# A nanobody against ribonuclease VapC

The binder covers a largely helical surface of ribonuclease VapC from Pseudomonadota, where leucines and a tryptophan lie among charged side chains and short stretches of loop. It is a nanobody that reaches this surface with all three CDR loops. Every structure and outcome below is computed; none is measured.

Target: MTFVPDASIAAAWVLPDEDAPLADSALDRLGAETAKVPNVFWHELRNLLLTAQRRGRIDQRHADASIARLRLLPIMCPGETDDLQVMSLARSHQLTAYDASYLALAIREGCALVSLDRRLTGSAAAEGVPAFS

Starting nanobody: QVQLQESGGGLVQAGGSLRLSCAASGNNIVILYMGWYRQAPGKEREFVASIFGNGGTNYADSVKGRFTISRDNAKNTVYLQMNSLKPEDTAVYYCAVLGYSRSVRRILPEYWGQGTQVTVSS

Modelled complex:
């Protein structure tokens, strides 16, 4: 089994004081499953951690260690997204290209998309992507 | 927290075999990653092999085909079967574990074993 988490889900695994039961459920699944992500995932994750550092939620050592730890997890990037599909999904669902990349991957792999963003998860349901449970 | 118990090291002739094991324990811990690293005298610690919870494995080029990593999920134990040992495999071998704590709902810092000596004589 596999699933597609967005970067905010993965950030919740390493940030303090996150109350995100969906992220906890996704992390439990990594004990036995693989996560698949688009290339943009790591760029977004680094940005989320830098933002947390600038806000004083974490220091530099925590941010750097968090990236290193997440790299040890079975989070795979299976290759390039289809530009035409990404652009079509972004237009149809009023998504950023970043969010549409996650949706395109979930459709391609036939697996659940995990996100706290209701527009993204609603778009996934509209495309027939399996629910995460 | 996580506790690690390594075993299986020792002295062996070149061409021989050893099997290392590392048992991980802890309250409310999901083991996400288990790996073996080694450090020869005067050298930096280097990666040897790793295994994910889903069974995916990785190997350093220097050990591919000679070493096999496996795990027993029920025992939270990882094994390193080392065959066709060479003198350059002589090192202290360390088990490393990355876990998730259900109690604090986050990934924990990596835990390292105390190390077990492997000596391969010519």
């Amino acid at each position: 089994m596999t699933f597609v988490p967005d970067a905010s889900i993965a950030a919740a695994w390493v940030l303090p004081d996150e109350d995100a039961p969906l992220a906890d459920s996704a992390l439990d699944r990594l004990g036995a499953e693989t996560a698949k992500v688009p290339n943009v995932f790591w760029h977004e994750l680094r940005n989320l951690l830098l933002t947390a550092q600038r806000r004083g939620r974490i220091d530099q050592r925590h941010a750097d260690a968090s990236i290193a730890r997440l790299r040890l997890l079975p989070i795979m990037c299976p290759g390039e997204t289809d530009d035409l599909q990404v652009m079509s999904l972004a237009r149809s669902h009023q998504l950023t290209a970043y969010d549409a990349s996650y949706l395109a991957l979930a459709i391609r792999e036939g697996c659940a998309l995990v996100s706290l963003d209701r527009r993204l998860t609603g778009s996934a349901a509209a495309e027939g992507v399996p629910a995460f449970s | 927290q996580v506790q690690l118990q390594e075993s299986g090291g020792g002295l062996v002739q070149a061409g021989g075999s050893l099997r290392l094991s590392c048992a991980a324990s802890g309250n409310n811990i999901v083991i996400l990653y288990m790996g073996w690293y080694r450090q020869a005298p005067g050298k930096e610690r280097e990666f040897v092999a790793s295994i994910f919870g889903n069974g995916g494995t990785n190997y350093a080029d220097s050990v591919k085909g000679r070493f096999t990593i496996s795990r027993d999920n029920a025992k939270n134990t990882v094994y390193l079967q080392m065959n066709s040992l060479k003198p350059e495999d002589t090192a202290v071998y360390y088990c490393a574990v990355l876990g998730y704590s259900r109690s604090v709902r986050r990934i924990l810092p990596e835990y390292w074993g105390q190390g077990t000596q492997v000596t391969v004589s010519s």

Residues are numbered sequentially along each chain, not by an antibody scheme. Each mutation is made in the nanobody and compared with the parent sequence, the best design up to that point.

1. F52Y, in CDR2, is favored by the calculation and enters the parent sequence. Phenylalanine rests against the target's L73 and P74; tyrosine keeps both and also reaches M76. The gain plausibly comes from extending a ring that already fits this nonpolar loop.

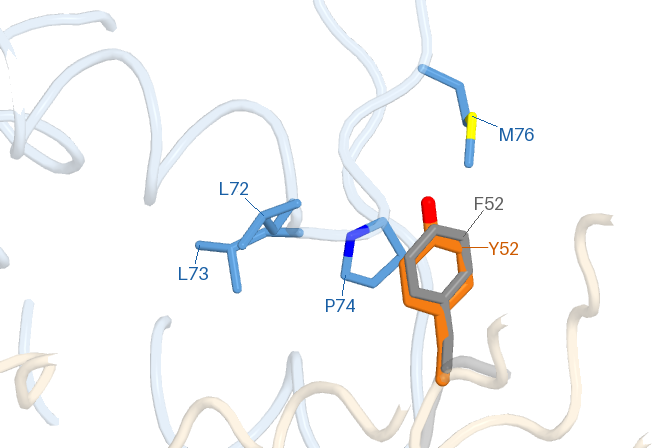
F52Y beside target L72, L73, P74 and M76, with the old side chain gray, the new one orange and target residues blue. Dashes in these pictures mark polar contacts in a single prediction; only those that persist from model to model count as bonds in the text.

2. L98W, in CDR3, scores far below the parent sequence. Leucine lies against the target's helical R69 and L72, whereas the tryptophan mutant yields no reliable model of the complex. The indole may be too bulky for this space, and leucine stays.

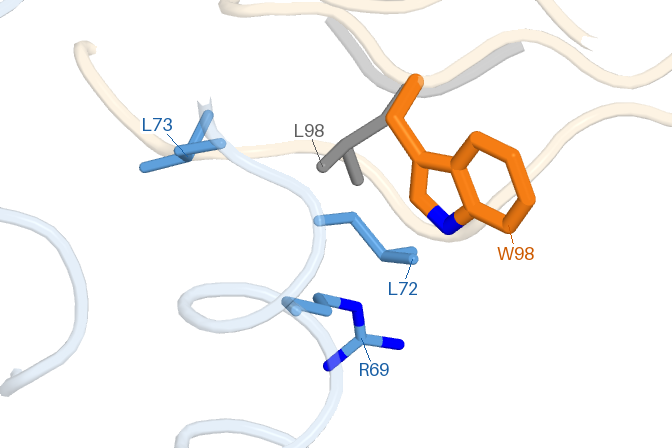
L98W with target R69, L72 and L73.

3. Y100V, also in CDR3, is strongly disfavored and is dropped. Tyrosine covers the target's L27, but with valine the nanobody cannot be placed with confidence. A short, branched side chain probably cannot replace the ring's reach and broad face.

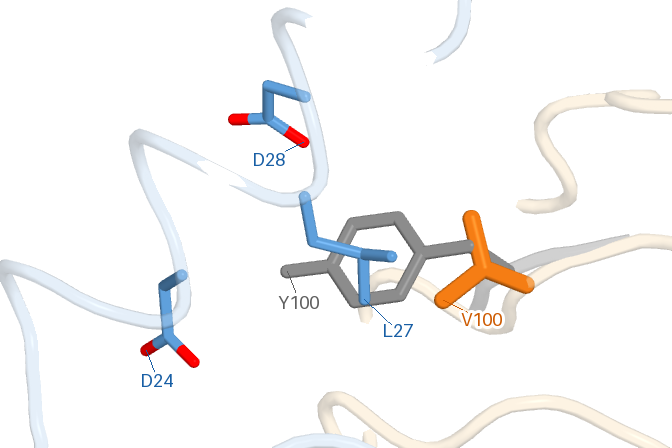
Y100V with target D24, L27 and D28.

4. The CDR3 mutant R106W scores well below the parent sequence, so arginine remains. Arginine hydrogen-bonds to the backbone of target L15; tryptophan instead presses against V14, L15 and H62. The added nonpolar contact apparently fails to compensate for a flexible donor suited to this loop's backbone.

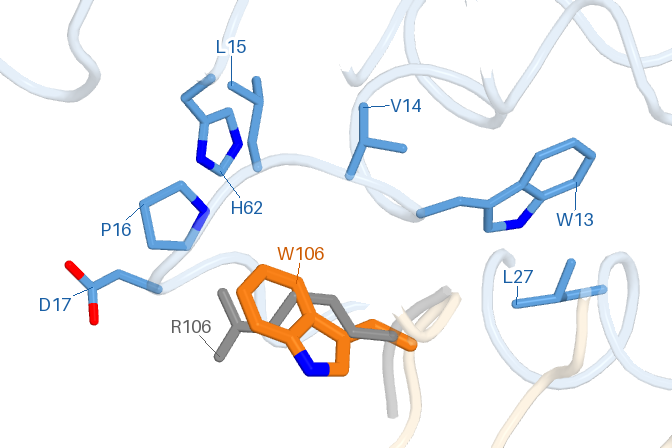
R106W with target V14, L15, P16 and H62.

5. The calculation favors I107L, in CDR3, which is carried forward. Both residues form a main-chain hydrogen bond with target W13 and touch L27. Leucine gives up packing against W13 but adds V14, R69 and L73, and its backbone bonds to R69. Branching farther from the backbone seems to fit this hydrophobic patch better, even though the nanobody's E110 loses its salt bridge to R69 in this model.

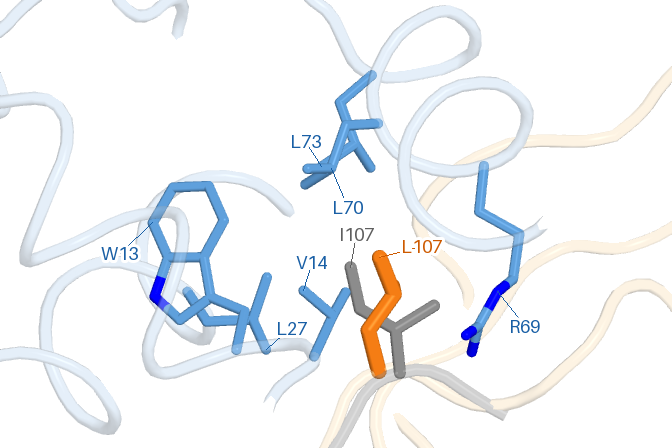
I107L with target W13, V14, L27, R69 and L73.

6. N54H, in CDR2, scores level with the parent sequence and is not adopted. Both side chains lie against target A32 and E33 and hydrogen-bond to T34. Histidine exchanges a bond to the E33 backbone for a main-chain bond with G31 and contact with P74, while the nanobody's L107 slips off R69. The exchanges appear to cancel.

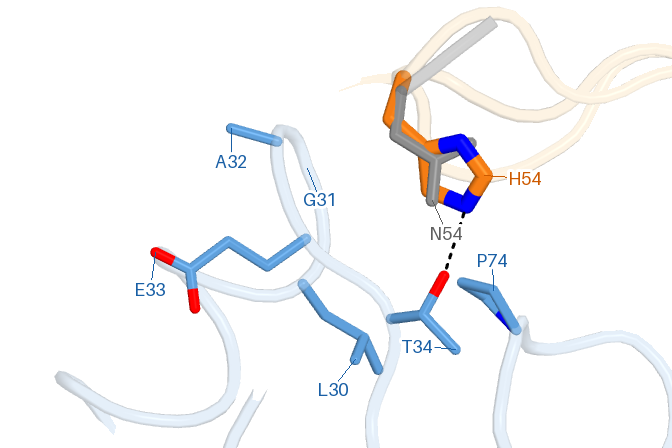
N54H with target G31, A32, E33, T34 and P74.

7. G53K, in CDR2, scores above the parent sequence and is retained. Glycine only grazes target G31, whereas lysine settles against it without forming a salt bridge. Next door, the nanobody's Y52 gains packing on L72 and hydrogen bonds to the backbone of L72 and L73, although a few contacts lapse elsewhere. The benefit may therefore owe more to a reseated loop than to the charge.

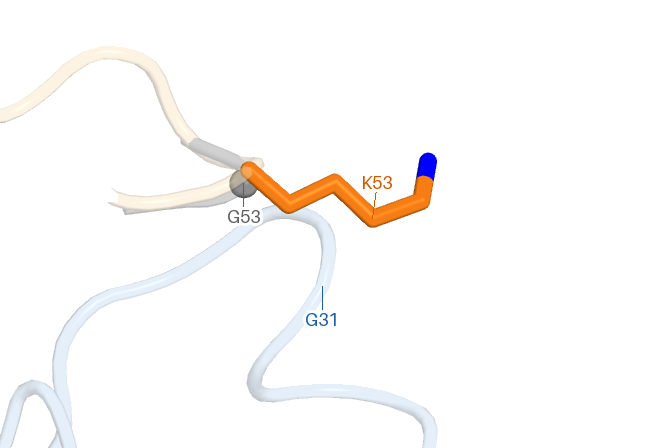
G53K with target G31.

8. Y100R is heavily disfavored and is set aside. The CDR3 tyrosine now lies across target L27 and D28 and hydrogen-bonds to D28. Arginine makes a salt bridge with D28 but leaves L27, and the nanobody's L32 and Y52 lose contacts too. An exposed ion pair seems a poor substitute for covering the leucine.

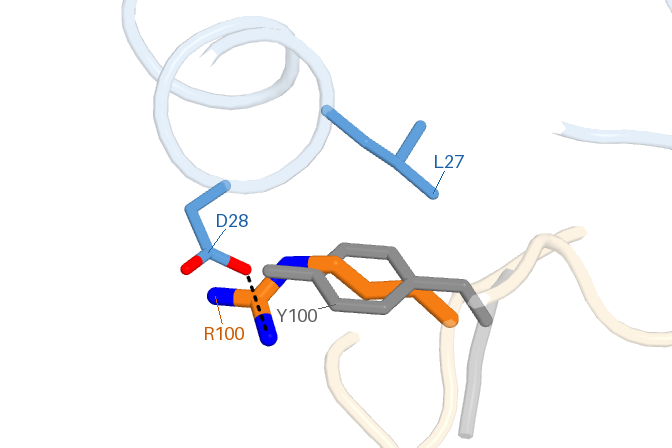
Y100R with target L27 and D28.

9. Y33F, in CDR1, falls far below the parent sequence, which keeps its tyrosine. That residue sits against target L72, which phenylalanine hardly reaches, and the nanobody's Y52 and N54 lose hydrogen bonds to L73 and T34. The deleted hydroxyl has no modelled hydrogen bond to the target, so the contacts explain the size of the drop only in part.

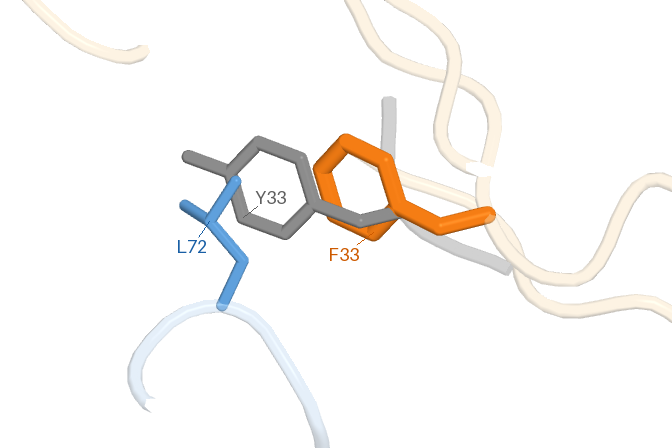
Y33F with target L72.

10. The calculation strongly disfavors L32W, in CDR1, and it goes no further. Leucine contacts the target's L30 and L73, while tryptophan leaves the binding arrangement unresolved. As at position 98, a large rigid ring probably crowds a site that suits leucine.

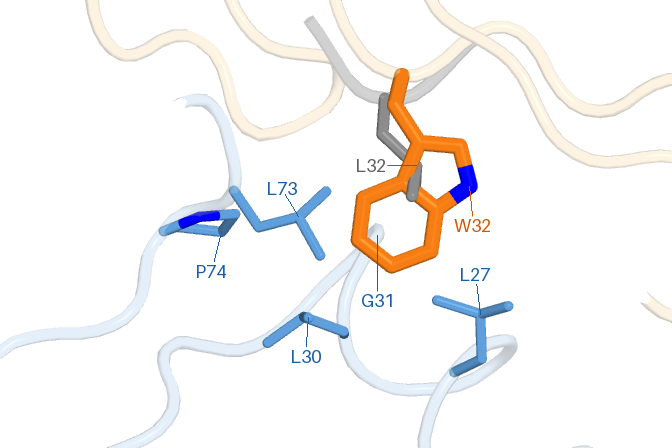
L32W with target L27, L30, G31 and L73.

11. Y100E scores far below the parent sequence and is discarded. Glutamate still touches target L27, but replaces tyrosine's hydrogen bond to D28 with a nearby negative charge. Repulsion is a likely contributor. The nanobody's R105 gains a salt bridge to D28, yet its L32 and Y52 lose their hold on L30 and L72.

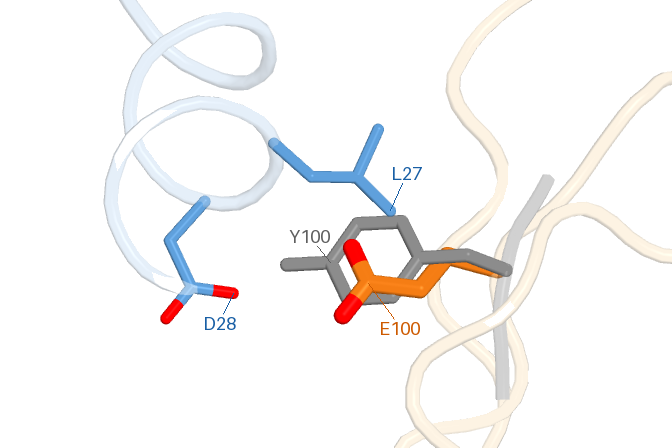
Y100E with target L27 and D28.

12. Y52I is disfavored by a wide margin, so tyrosine stays in CDR2. Of its contacts with target L72, L73 and P74, isoleucine keeps only P74, and both hydrogen bonds to the backbone vanish. The nanobody's N54 also loses much of its attachment. Hydrophobicity alone appears insufficient without the ring and its hydroxyl.

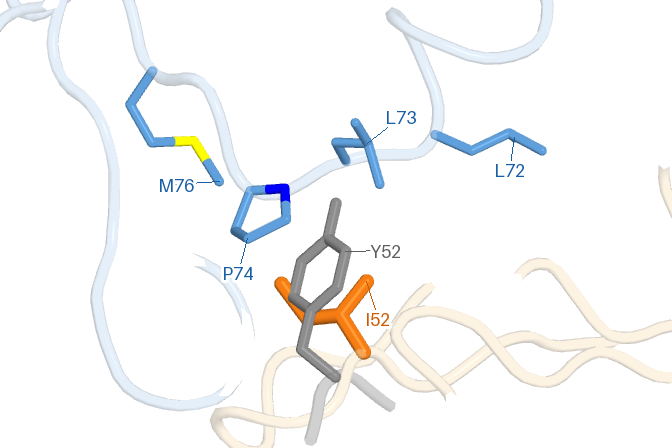
Y52I with target L72, L73, P74 and M76.

13. R105T, in CDR3, scores about the same as the parent sequence and is not taken up. Arginine forms salt bridges with target D19 and D24; threonine merely rests against D24. Those bridges seem to contribute little, perhaps because water competes well for surface charges.

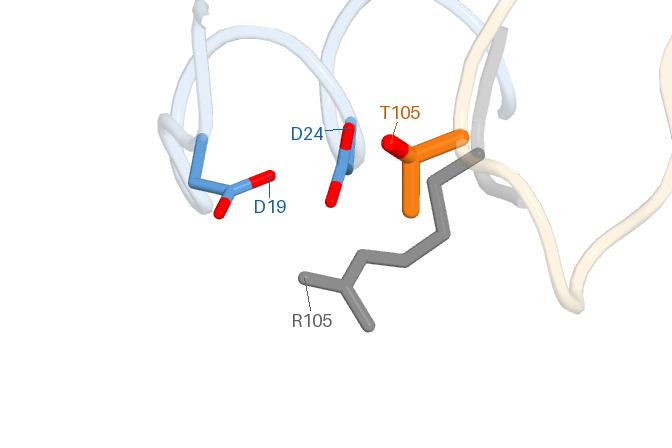
R105T with target D19 and D24.

14. L107Y is sharply disfavored, and leucine is kept. In the parent sequence this CDR3 residue bonds to the main chain of target W13 and nestles against V14 and L73. The mutant gives no trustworthy complex, which suggests that a patch accepting isoleucine or leucine cannot accommodate a long, polar-tipped ring.

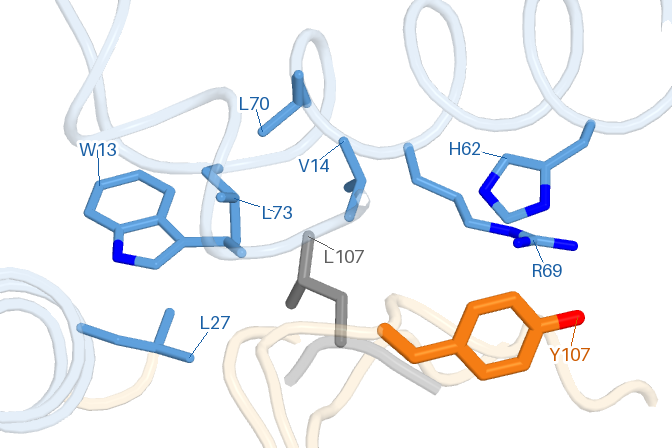
L107Y laid onto the earlier design's pose, with target W13, V14, L27, R69 and L73.

15. Y100H scores well below the parent sequence and is not kept. Histidine preserves contact with target L27 but loses both packing and hydrogen bonding to D28, while the nanobody's Y52 and N54 shed hydrogen bonds. Taken with valine, arginine and glutamate, this suggests that the position must cover L27 and bond to D28 at once.

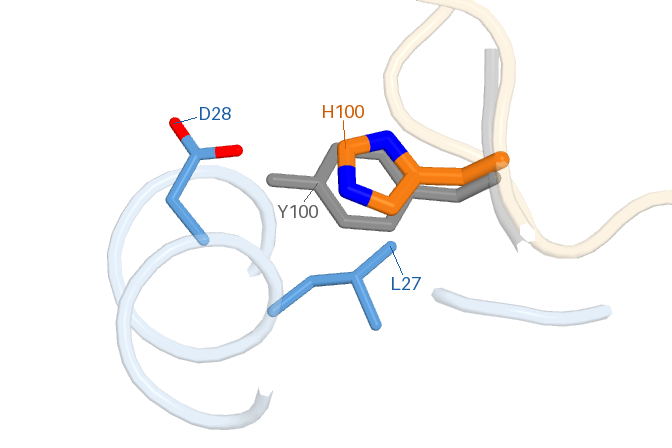
Y100H with target L27 and D28.

16. R105H is favored by the calculation and joins the parent sequence. Histidine gives up arginine's salt bridges to target D19 and D24, stays against D24, and adds contact with L27 and a hydrogen bond to D28. The nanobody's L107 gains L70, while its R102 loses a salt bridge to D28 and its L98 leaves L73. Since threonine removes the charge without benefit, the ring's new contacts are the likelier source of the gain.

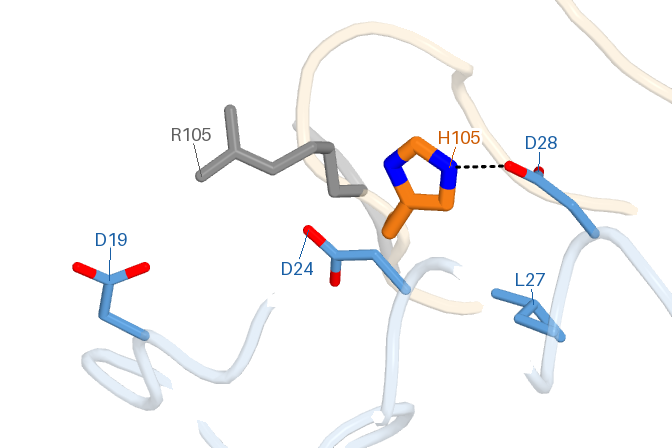
R105H with target D19, D24, L27 and D28.

The best design overall combines F52Y, G53K, R105H and I107L. It scores far above the starting nanobody, and its interface is predicted with confidence.

Final nanobody: QVQLQESGGGLVQAGGSLRLSCAASGNNIVILYMGWYRQAPGKEREFVASIYKNGGTNYADSVKGRFTISRDNAKNTVYLQMNSLKPEDTAVYYCAVLGYSRSVHRLLPEYWGQGTQVTVSS

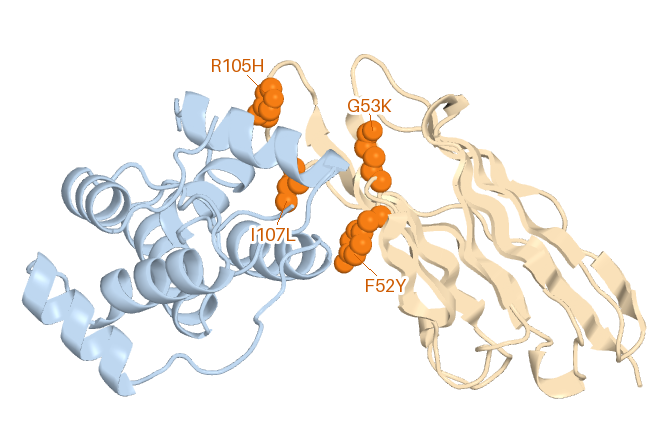
The whole final complex, with the target pale blue, the nanobody pale orange and side chains that differ from the start as orange spheres.

The predictions favor a binder that covers this target's leucines with closely sized side chains and hydrogen-bonds to the backbone beside them. Leucines at nanobody positions 32, 98 and 107 supply the nonpolar contact, together meeting target V14, L30, L70, L72 and L73. Tyrosine is preferred at 33 against L72, at 52 along L72 to P74, and at 100 across L27 and D28.

Around these, the calculation favors lysine over glycine at 53, a polar asparagine or histidine at 54 to bond with target T34, histidine at 105 against L27 and D28, and arginine at 106 to bond with the backbone around L15. It argues against large aromatics at 32, 98, 106 and 107, against trimming the three tyrosines, and against a negative charge facing D28 or a salt bridge bought at the cost of packing on L27.